Target, an AlpA family phage regulatory protein from Mesorhizobium: MAKVYGAMTNATISVPRCKYVVEEFALDIMGWTASQLRYAQDYNGFPLPVRGMSVLVLETDDIARWARSRQYQVVRHTIGGT

Starting antibody Fv, with residues prefixed H: (heavy) or L: (light) and numbered sequentially along each chain: VH: QVQLQQPGAELVKPGASVRLSCKASGYNFNIGYMYWVRQRPGQGLQSIGGINLEYDKKNFNERFKTKATLTVDKSSSIAYLQLNSLTSEDSAVYYCTRNIMLRPLLELHYWGQGTLVTVSA VL: DIQMTQTTSSLSASLGDRVTISCRASQDIDGFLNWYQQKPDGTVKLLIYYANNLYSGVSSRFSGSGSGTDYSLTIKNLEQEDIATYFCQQLFTPPVTFGGGTKLEIK

The predicted pose of the binder on its target:
């Protein structure tokens, strides 16, 4: 059931403790397709890439803050280094 | 419990401007996307433009880029649509609408009852 | 801007029928498509979001299907209250855009 995030389902995500992740890794964190990420950025304020960086990265604290405001349960973890 | 409240009607003269209001209640005003739609008599729904409330980022249908201005007053939870240089072709019902995505596939969608704008000499 | 086309502007059917309303996008919109009902009094309600998800409080007689550029709304067991105009809307790329609408009448 790809649509498990209905109104009655609590979602738990695990956000790395490092400062940044590449934007594509947000798909793994959230369990989204690329189109769903873009939709969330366009219509619902999901974090945009940090300006002035040579690669597209998101701040992990912004992801966690956004998810908590949207009824996600957020856990922070360390992935083999920063 | 989320509501979008619009005045029922506005009568304006050609060449004038009008500012339409949309009062939101029942949910945090800083979240989601608010957009405006017009419907001329007997016609379909035309998107005017909208605003990503979290980033104050506006998007306009190409047709309305010079006709319309979108603003918000976050302290009062009111969105505004300003229409300039009105002609009889701007006579229509104007709806505000809001979508709030809590999670993928968990959304809240709301429509105002519309404001009837009549442009008449 | 993405153009949305509903080639059938008016549809006439009998109570109890099953009707299908079509919608086509000018490009692939990856299922970011909503269906709306507008009653004769002007009231607009969301029926289906993300191509095939039934909105809360909407009758299960309504269903959505499709992918890519081609989408449809199906109403089964047609009832008098279904007299309305039905609009599709894409939300793939801002600004959002609507189809021209399909007016449903009961014979």
């Amino acid at each position: 059931m790809a649509k498990v995030y209905g109104a009655m389902t609590n979602a738990t995500i695990s956000v790395p403790r490092c400062k940044y992740v590449v934007e594509e890794f947000a798909l793994d964190i959230m369990g989204w397709t690329a189109s769903q990420l873009r939709y969330a950025q366009d219509y619902n304020g999901f974090p945009l890439p940090v300006r002035g960086m040579s690669v597209l990265v998101l701040e992990t604290d912004d992801i966690a803050r956004w998810a908590r405001s949207r009824q996600y349960q957020v856990v922070r973890h360390t992935i083999g280094g920063t | 419990q989320v509501q979008l409240q619009q005045p029922g009607a506005e009568l304006v003269k050609p060449g004038a401007s009008v500012r339409l209001s949309c009062k939101a209640s029942g949910y945090n005003f800083n979240i989601g996307y608010m957009y405006w739609v017009r419907q001329r008599p007997g016609q379909g729904l035309q998107s005017i433009g909208g605003i990503n409330l979290e980033y104050d980022k506006k998007n306009f249908n190409e047709r309305f880029k010079t006709k319309a201005t979108l603003t918000v007053d976050k302290s009062s939870s009111i969105a505004y649509l300003q229409l300039n240089s009105l002609t009889s072709e701007d006579s229509a019902v104007y709806y505000c609408t809001r979508n709030i995505m809590l999670r993928p596939l968990l959304e809240l969608h709301y429509w105002g009852q519309g404001t009837l704008v009549t442009v008449s000499a | 801007d993405i153009q949305m086309t509903q080639t059938t502007s008016s549809l006439s059917a009998s109570l109890g029928d099953r009707v299908t309303i079509s919608c086509r996008a000018s490009q692939d919109i990856d299922g970011f498509l909503n269906w709306y009902q507008q009653k004769p009094d002007g009231t607009v309600k969301l029926l289906i979001y993300y191509a095939n998800n039934l909105y809360s409080g909407v009758s299960s007689r309504f269903s959505g299907s499709g992918s890519g550029t081609d989408y449809s709304l199906t109403i089964k067991n047609l009832e008098q209250e279904d007299i309305a105009t039905y609009f599709c809307q894409q939300l793939f790329t801002p600004p959002v855009t609507f189809g021209g609408g399909t007016k449903l009448e009961i014979k």

All structures here are computed, and every binding outcome is a prediction drawn from a modeled interface rather than a measurement.

## Design 1

The mutations are H:L102F + L:F32H + L:F92Y. Target residues carry no prefix: H:L102 in CDR-H3 grazes N44, R70 and Q71, L:F32 in CDR-L1 rests against helical S35, Q36 and Y39, and L:F92 in CDR-L3 brushes S35, D42 and Y43.

What this set does in the prediction is reduce binding sharply. No reliable pose emerges, so there are no new contacts to show which mutation is responsible. The starting antibody remains the current lead.

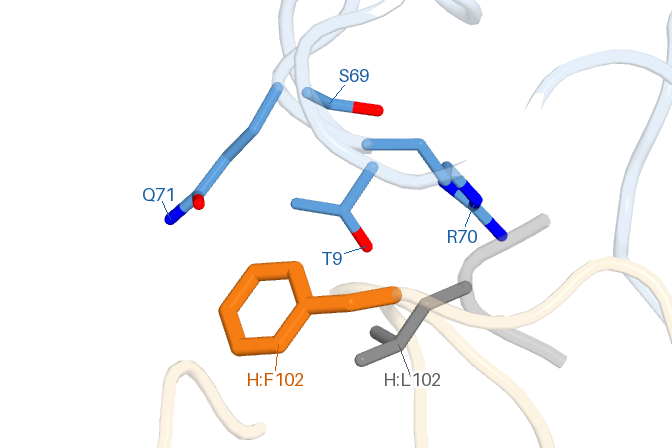
H:L102F near T9, S69, R70 and Q71, with the old side chain gray, the new one orange and target residues blue. Each close-up shows one of several predicted models, with close polar atoms joined by dashes; only those that persist from model to model count as bonds in the text.

## Design 2

Next is H:G32S + H:L105N + L:T93E. All three original residues touch the target lightly: H:G32 at Y43 and N44, H:L105 at Y5 and G6, and L:T93 at Y43.

My guess, from the prediction, is that the combination greatly weakens binding. The complex has no dependable arrangement. Replacing glycine or adding charge near Y43 might be costly, but the effects cannot be separated. The set is dropped.

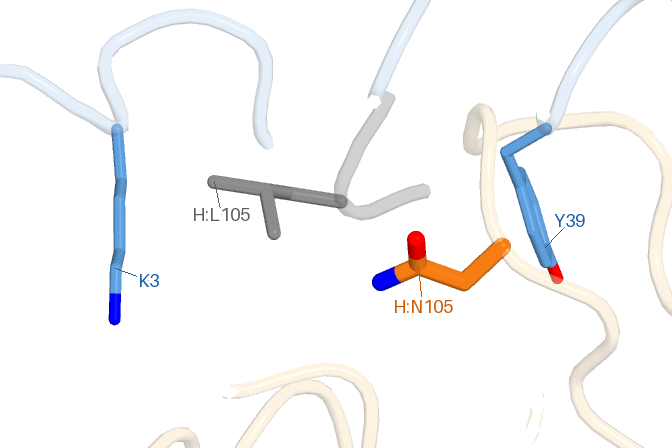
H:L105N with K3 and Y39, the variant laid onto the earlier design's pose.

## Design 3

H:R103I changes a CDR-H3 arginine that hydrogen-bonds to the backbone of T9 and lies against A11 and Y72.

If the binder takes this mutation, its complex is predicted to form far less readily. No credible pose remains. Isoleucine is shorter and has no side-chain hydrogen-bond donor, which suggests that arginine's reach to the target backbone matters. The arginine stays.

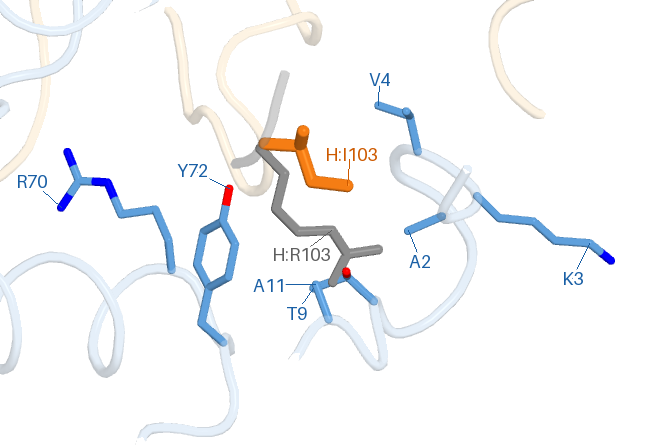
H:R103I among target residues including T9, A11, R70 and Y72.

## Design 4

L:Y50V replaces a CDR-L2 tyrosine that only skims K3 and Q36.

What L:Y50V does, basically, is leave predicted binding about as it was. Valine settles against Y5, perhaps trading one modest contact for another. The current lead keeps its tyrosine.

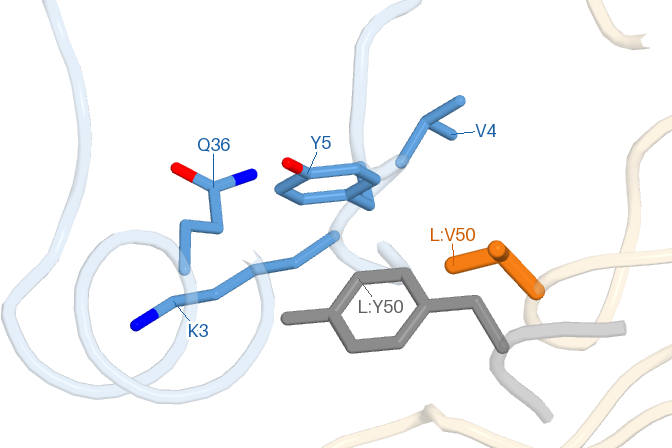
L:Y50V beside K3, V4, Y5 and Q36.

## Design 5

H:L105N + L:F32H + L:F92Y regroups mutations from designs 1 and 2. H:L105 grazes Y5 and G6, L:F32 sits on S35, Q36 and Y39, and L:F92 lightly meets S35, D42 and Y43.

My reading of the model is that this set strengthens binding. L:H32 keeps the phenylalanine's packing and adds hydrogen bonds to the side chain and backbone of S35. L:Y92 leans on S35, and L:Y50 now packs against Q36. H:N105 has no lasting target contact.

A ring that can also hydrogen-bond plausibly suits this partly polar helix. Yet both light-chain mutations were in design 1, so they do not explain the gain on their own. All three carry forward as the current lead.

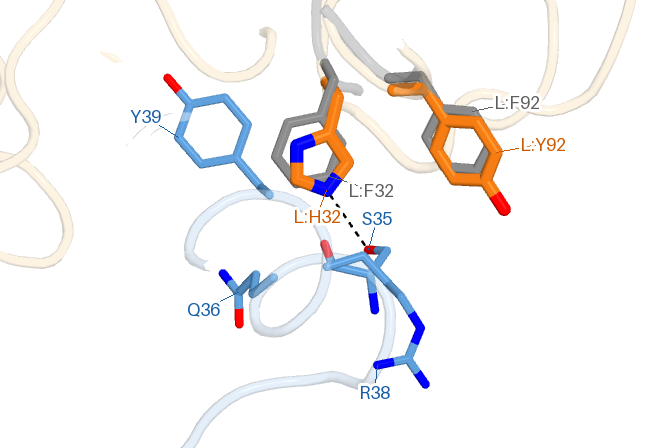
L:F32H + L:F92Y next to S35, Q36, R38 and Y39.

## Design 6

H:L102F now comes alone. In the current lead, the leucine makes only glancing contact with N44, R70, Q71 and Y72.

With this mutation, the complex is expected to form more readily. H:F102 packs against R70 and Q71, where a target helix gives way to a loop. A broad, flat ring probably covers their long side chains better than leucine does. This becomes the current lead.

It differs from design 1 only by H:L105N, so that asparagine matters in this background. Its contacts do not say why, though an effect on the shape of CDR-H3 is possible.

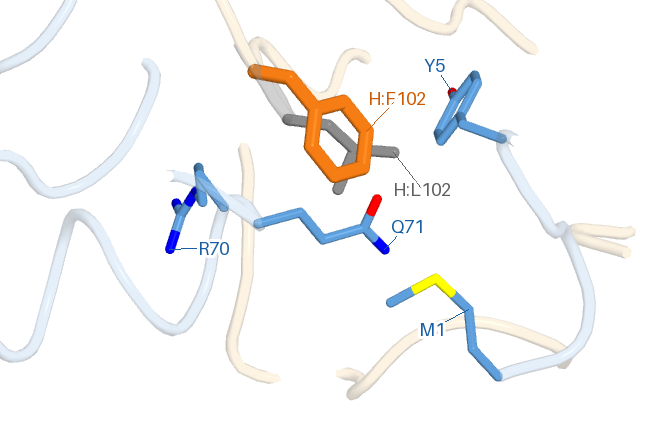
H:L102F with M1, Y5, R70 and Q71.

## Design 7

The mutations are H:Y33W + H:E54D + H:H109F. H:Y33 in CDR-H1 packs on Y43, and their backbones share a hydrogen bond. H:E54 in CDR-H2 lies against G45 and forms a salt bridge with R70. H:H109 in CDR-H3 has no persistent target contact.

What the trio does in the model is boost binding. H:W33 still packs on Y43, without the backbone bond, H:D54 keeps the glutamate's contacts, and H:F109 brushes Y39. H:F102 and H:R103 gain packing on M8, and the arginine bonds to its backbone. Meanwhile, H:N52 loses its bonds to the Q41 and D42 backbone, and H:Y55 its bond to F46.

A closer fit of CDR-H3 around M8 may outweigh those losses, though no single mutation can be credited. All three enter the current lead.

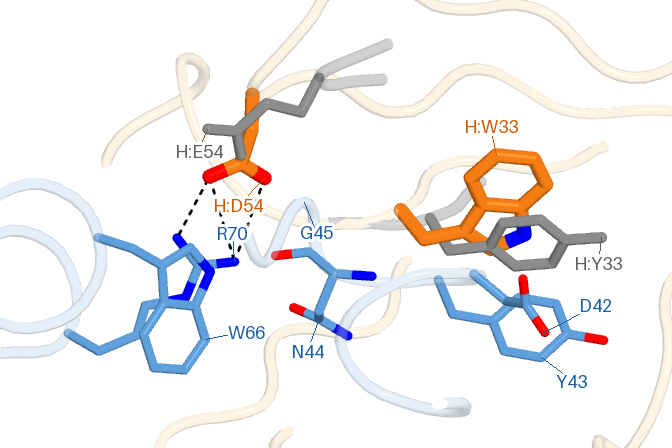
H:E54D + H:Y33W near Y43, N44, G45 and R70.

## Design 8

Next comes H:N52R + H:D54S + H:R103S. H:N52 skims Q41, N44 and G45, while H:D54 contacts G45 and pairs with R70. H:R103 bonds to the backbones of M8 and R70 and packs on M8 and Y72.

Going by the prediction, my guess is that these mutations weaken binding severely. No trustworthy pose is found. The serines can replace neither the salt bridge nor arginine's reach, and H:R52 adds bulk and positive charge. Any of these could contribute, and none is kept.

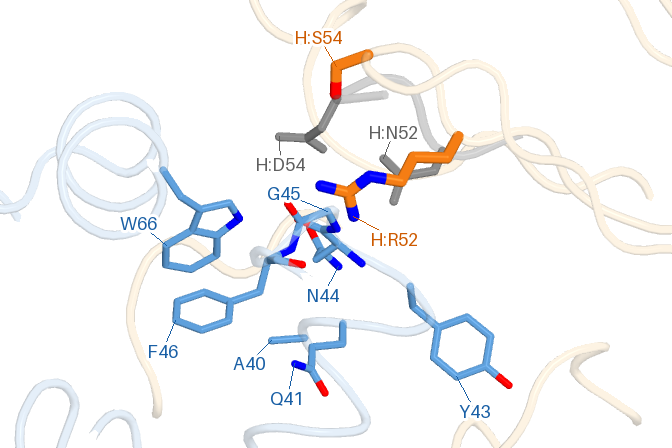
H:N52R + H:D54S near Q41, N44 and G45, the variant laid onto the earlier design's pose.

## Design 9

H:F102T replaces the ring that lies against M8 and R70, at a position whose backbone hydrogen-bonds to Y72.

If the binder undergoes H:F102T, the modeled complex forms much less readily. Threonine only grazes R70 and Q71, and the pose shifts. H:I31 loses its packing on R70, and H:M101 comes away from W32 and Y39. Bonds from H:W33 and H:N52 to the target backbone appear but evidently do not compensate. Threonine seems too small to brace the loop here, so phenylalanine stays.

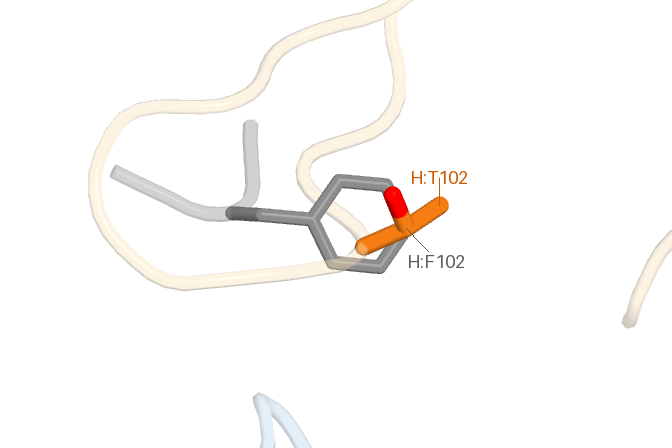
H:F102T, with the old binder laid onto the new pose and no target residue close enough to be drawn.

## Design 10

H:R103E reverses the charge of the residue that packs on M8 and Y72 and bonds to the M8 and R70 backbones.

What this does, basically, is cut predicted binding drastically. The model reaches no convincing pose. Glutamate cannot donate hydrogen bonds to backbone carbonyls, and its negative charge would probably be unwelcome beside them. The current lead is unchanged.

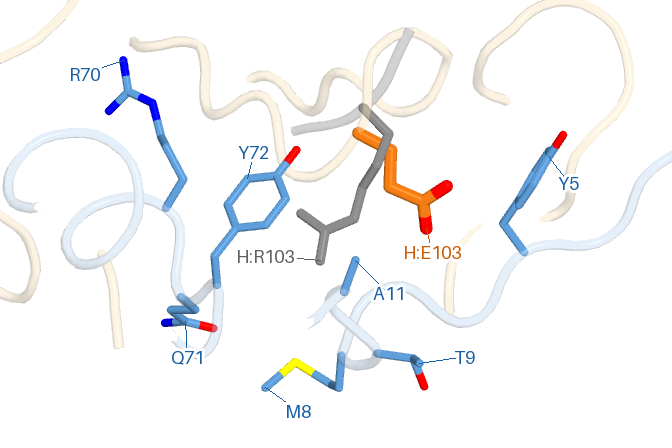
H:R103E surrounded by residues including M8, R70 and Y72.

## Design 11

The set is H:R103L + H:E107M + L:Y50D. H:R103 engages M8, R70 and Y72. H:E107 in CDR-H3 packs against and hydrogen-bonds to Y39, and L:Y50 does the same with Q36.

My guess from the modeling is that binding becomes far weaker. The pose is unresolved. Losing the arginine could be enough, as in designs 3 and 10, so the result says little about the other two positions. The set is discarded.

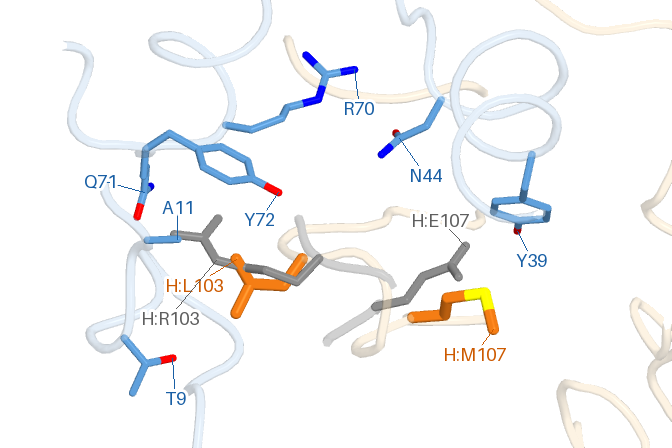
H:R103L + H:E107M with Y39, N44, R70 and Y72.

## Design 12

H:L106E alters a CDR-H3 leucine that rests on helical M8.

With this mutation, the complex is predicted to form much less readily. Glutamate leaves M8 and merely brushes G6. H:F102 also loses M8, and H:R103 loses its bond to the R70 backbone, although H:Y55 regains its bond to F46. A charged group likely disrupts the hydrophobic cluster around the methionine. Leucine is retained.

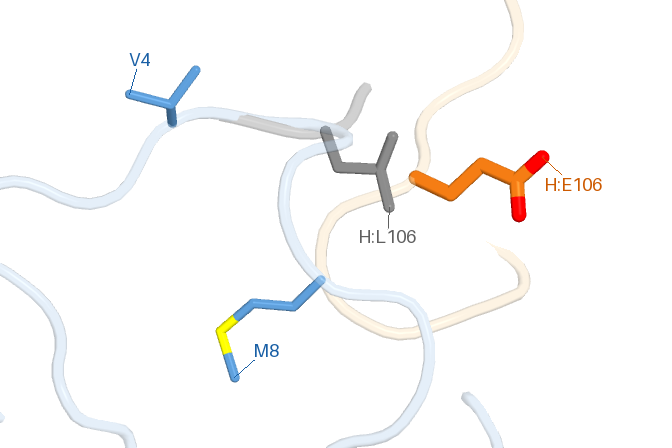
H:L106E near V4 and M8.

## Design 13

The mutations are H:Y27N + H:F102W + H:L108M. H:Y27 in CDR-H1 packs on Y5 and hydrogen-bonds to Q71. H:F102 covers M8 and R70, with a backbone bond to Y72, and H:L108 has no regular target contact.

What the combination does in the prediction is reduce binding. H:W102 spreads over V4, Y5, M8, R70 and Q71 but lacks the Y72 bond, and H:M108 reaches V4. H:N27 scarcely touches Y5 and makes no bond to Q71. The wider packing may not repay those losses, though tryptophan itself cannot be singled out. The current lead stands.

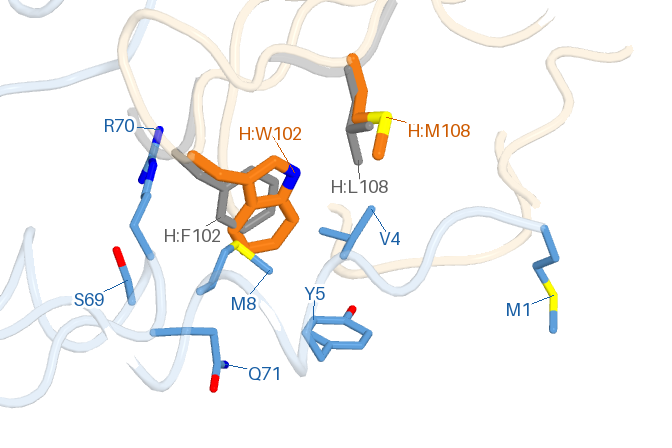
H:F102W + H:L108M with V4, Y5, M8, R70 and Q71.

## Design 14

Next is H:F102Y + H:E107Q + L:Y92M. H:F102 packs on M8 and R70 and bonds to Y72 through its backbone. H:E107 lies against Y39 and hydrogen-bonds to it, while L:Y92 grazes S35, D42 and Y43.

My guess, based on the model, is that this set weakens binding. H:Y102 keeps the Y72 bond and packs on R70 and Q71, but no longer on M8. H:Q107 preserves the Y39 contacts, L:M92 rests on S35, and H:N99 gains a bond to Y39. Lost M8 packing or the missing negative charge might matter, but the contacts give no clear answer. Nothing carries forward.

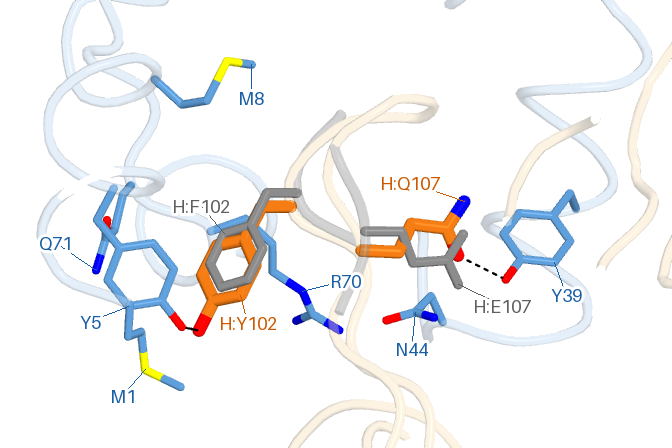
H:F102Y + H:E107Q near M8, Y39, R70 and Q71.

## Design 15

The mutations are H:L108Q + L:Y92P + L:T93M. H:L108 makes no sustained target contact. In CDR-L3, L:Y92 lightly touches S35, D42 and Y43, and L:T93 skims Y43.

If the binder takes these mutations, the complex is expected to form far less readily. No reliable pose results. Proline could distort CDR-L3, whose neighboring residues pack on Y39 and Y43, but it is not tested alone. The set is dropped.

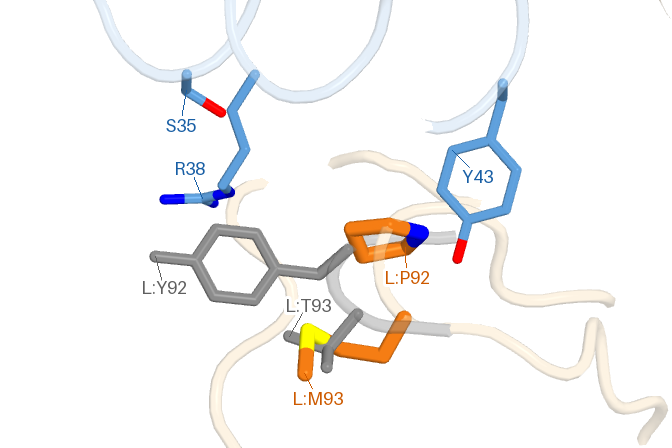
L:Y92P + L:T93M beside S35, R38 and Y43.

## What the predictions favor

The best overall is design 7, which carries H:Y33W + H:E54D + H:L102F + H:L105N + H:H109F + L:F32H + L:F92Y. It has a confidently modeled interface and far better predicted binding than the starting antibody.

Its sequence is: VH: QVQLQQPGAELVKPGASVRLSCKASGYNFNIGWMYWVRQRPGQGLQSIGGINLDYDKKNFNERFKTKATLTVDKSSSIAYLQLNSLTSEDSAVYYCTRNIMFRPNLELFYWGQGTLVTVSA VL: DIQMTQTTSSLSASLGDRVTISCRASQDIDGHLNWYQQKPDGTVKLLIYYANNLYSGVSSRFSGSGSGTDYSLTIKNLEQEDIATYFCQQLYTPPVTFGGGTKLEIK

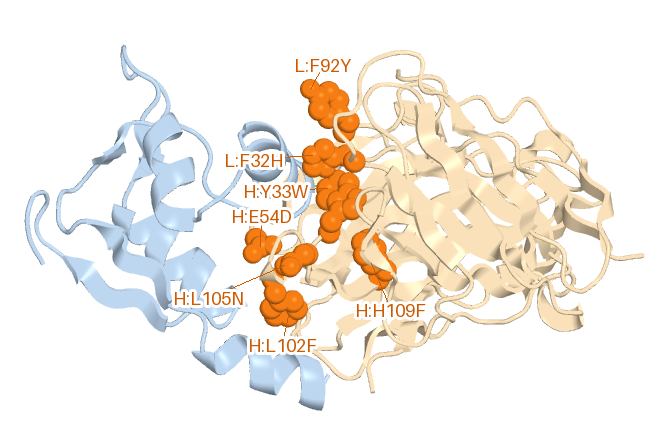
The whole final complex, with the target pale blue, the binder pale orange and side chains that differ from the start as orange spheres.

CDR-H3 carries much of the interface. The predictions favor phenylalanine at H:102 against M8 and R70, arginine at H:103 to reach the target backbone, and hydrophobic leucine at H:106 on M8. Asparagine is preferred to leucine at H:105, apparently for indirect reasons. H:M101, never varied, packs among W32, Y39, A40, N44 and W66.

Other favored features rest on combined mutations or modeled contacts alone. They include an acid at H:54 facing R70, an aromatic at H:33 on Y43, and tyrosine at H:27 against Y5 and Q71. Along the helix bearing S35, Q36 and Y39, side chains that both pack and hydrogen-bond appear to suit, as L:D30, L:H32, L:Y50 and H:E107 do. Nonpolar L:L91, L:P94 and L:V96 cover Y39 and Y43.

The predictions argue most clearly against replacing H:R103, shrinking H:F102 to threonine, or putting an acid at H:106. Lightly contacting loop positions also call for care, since the effect of a mutation can depend on what accompanies it.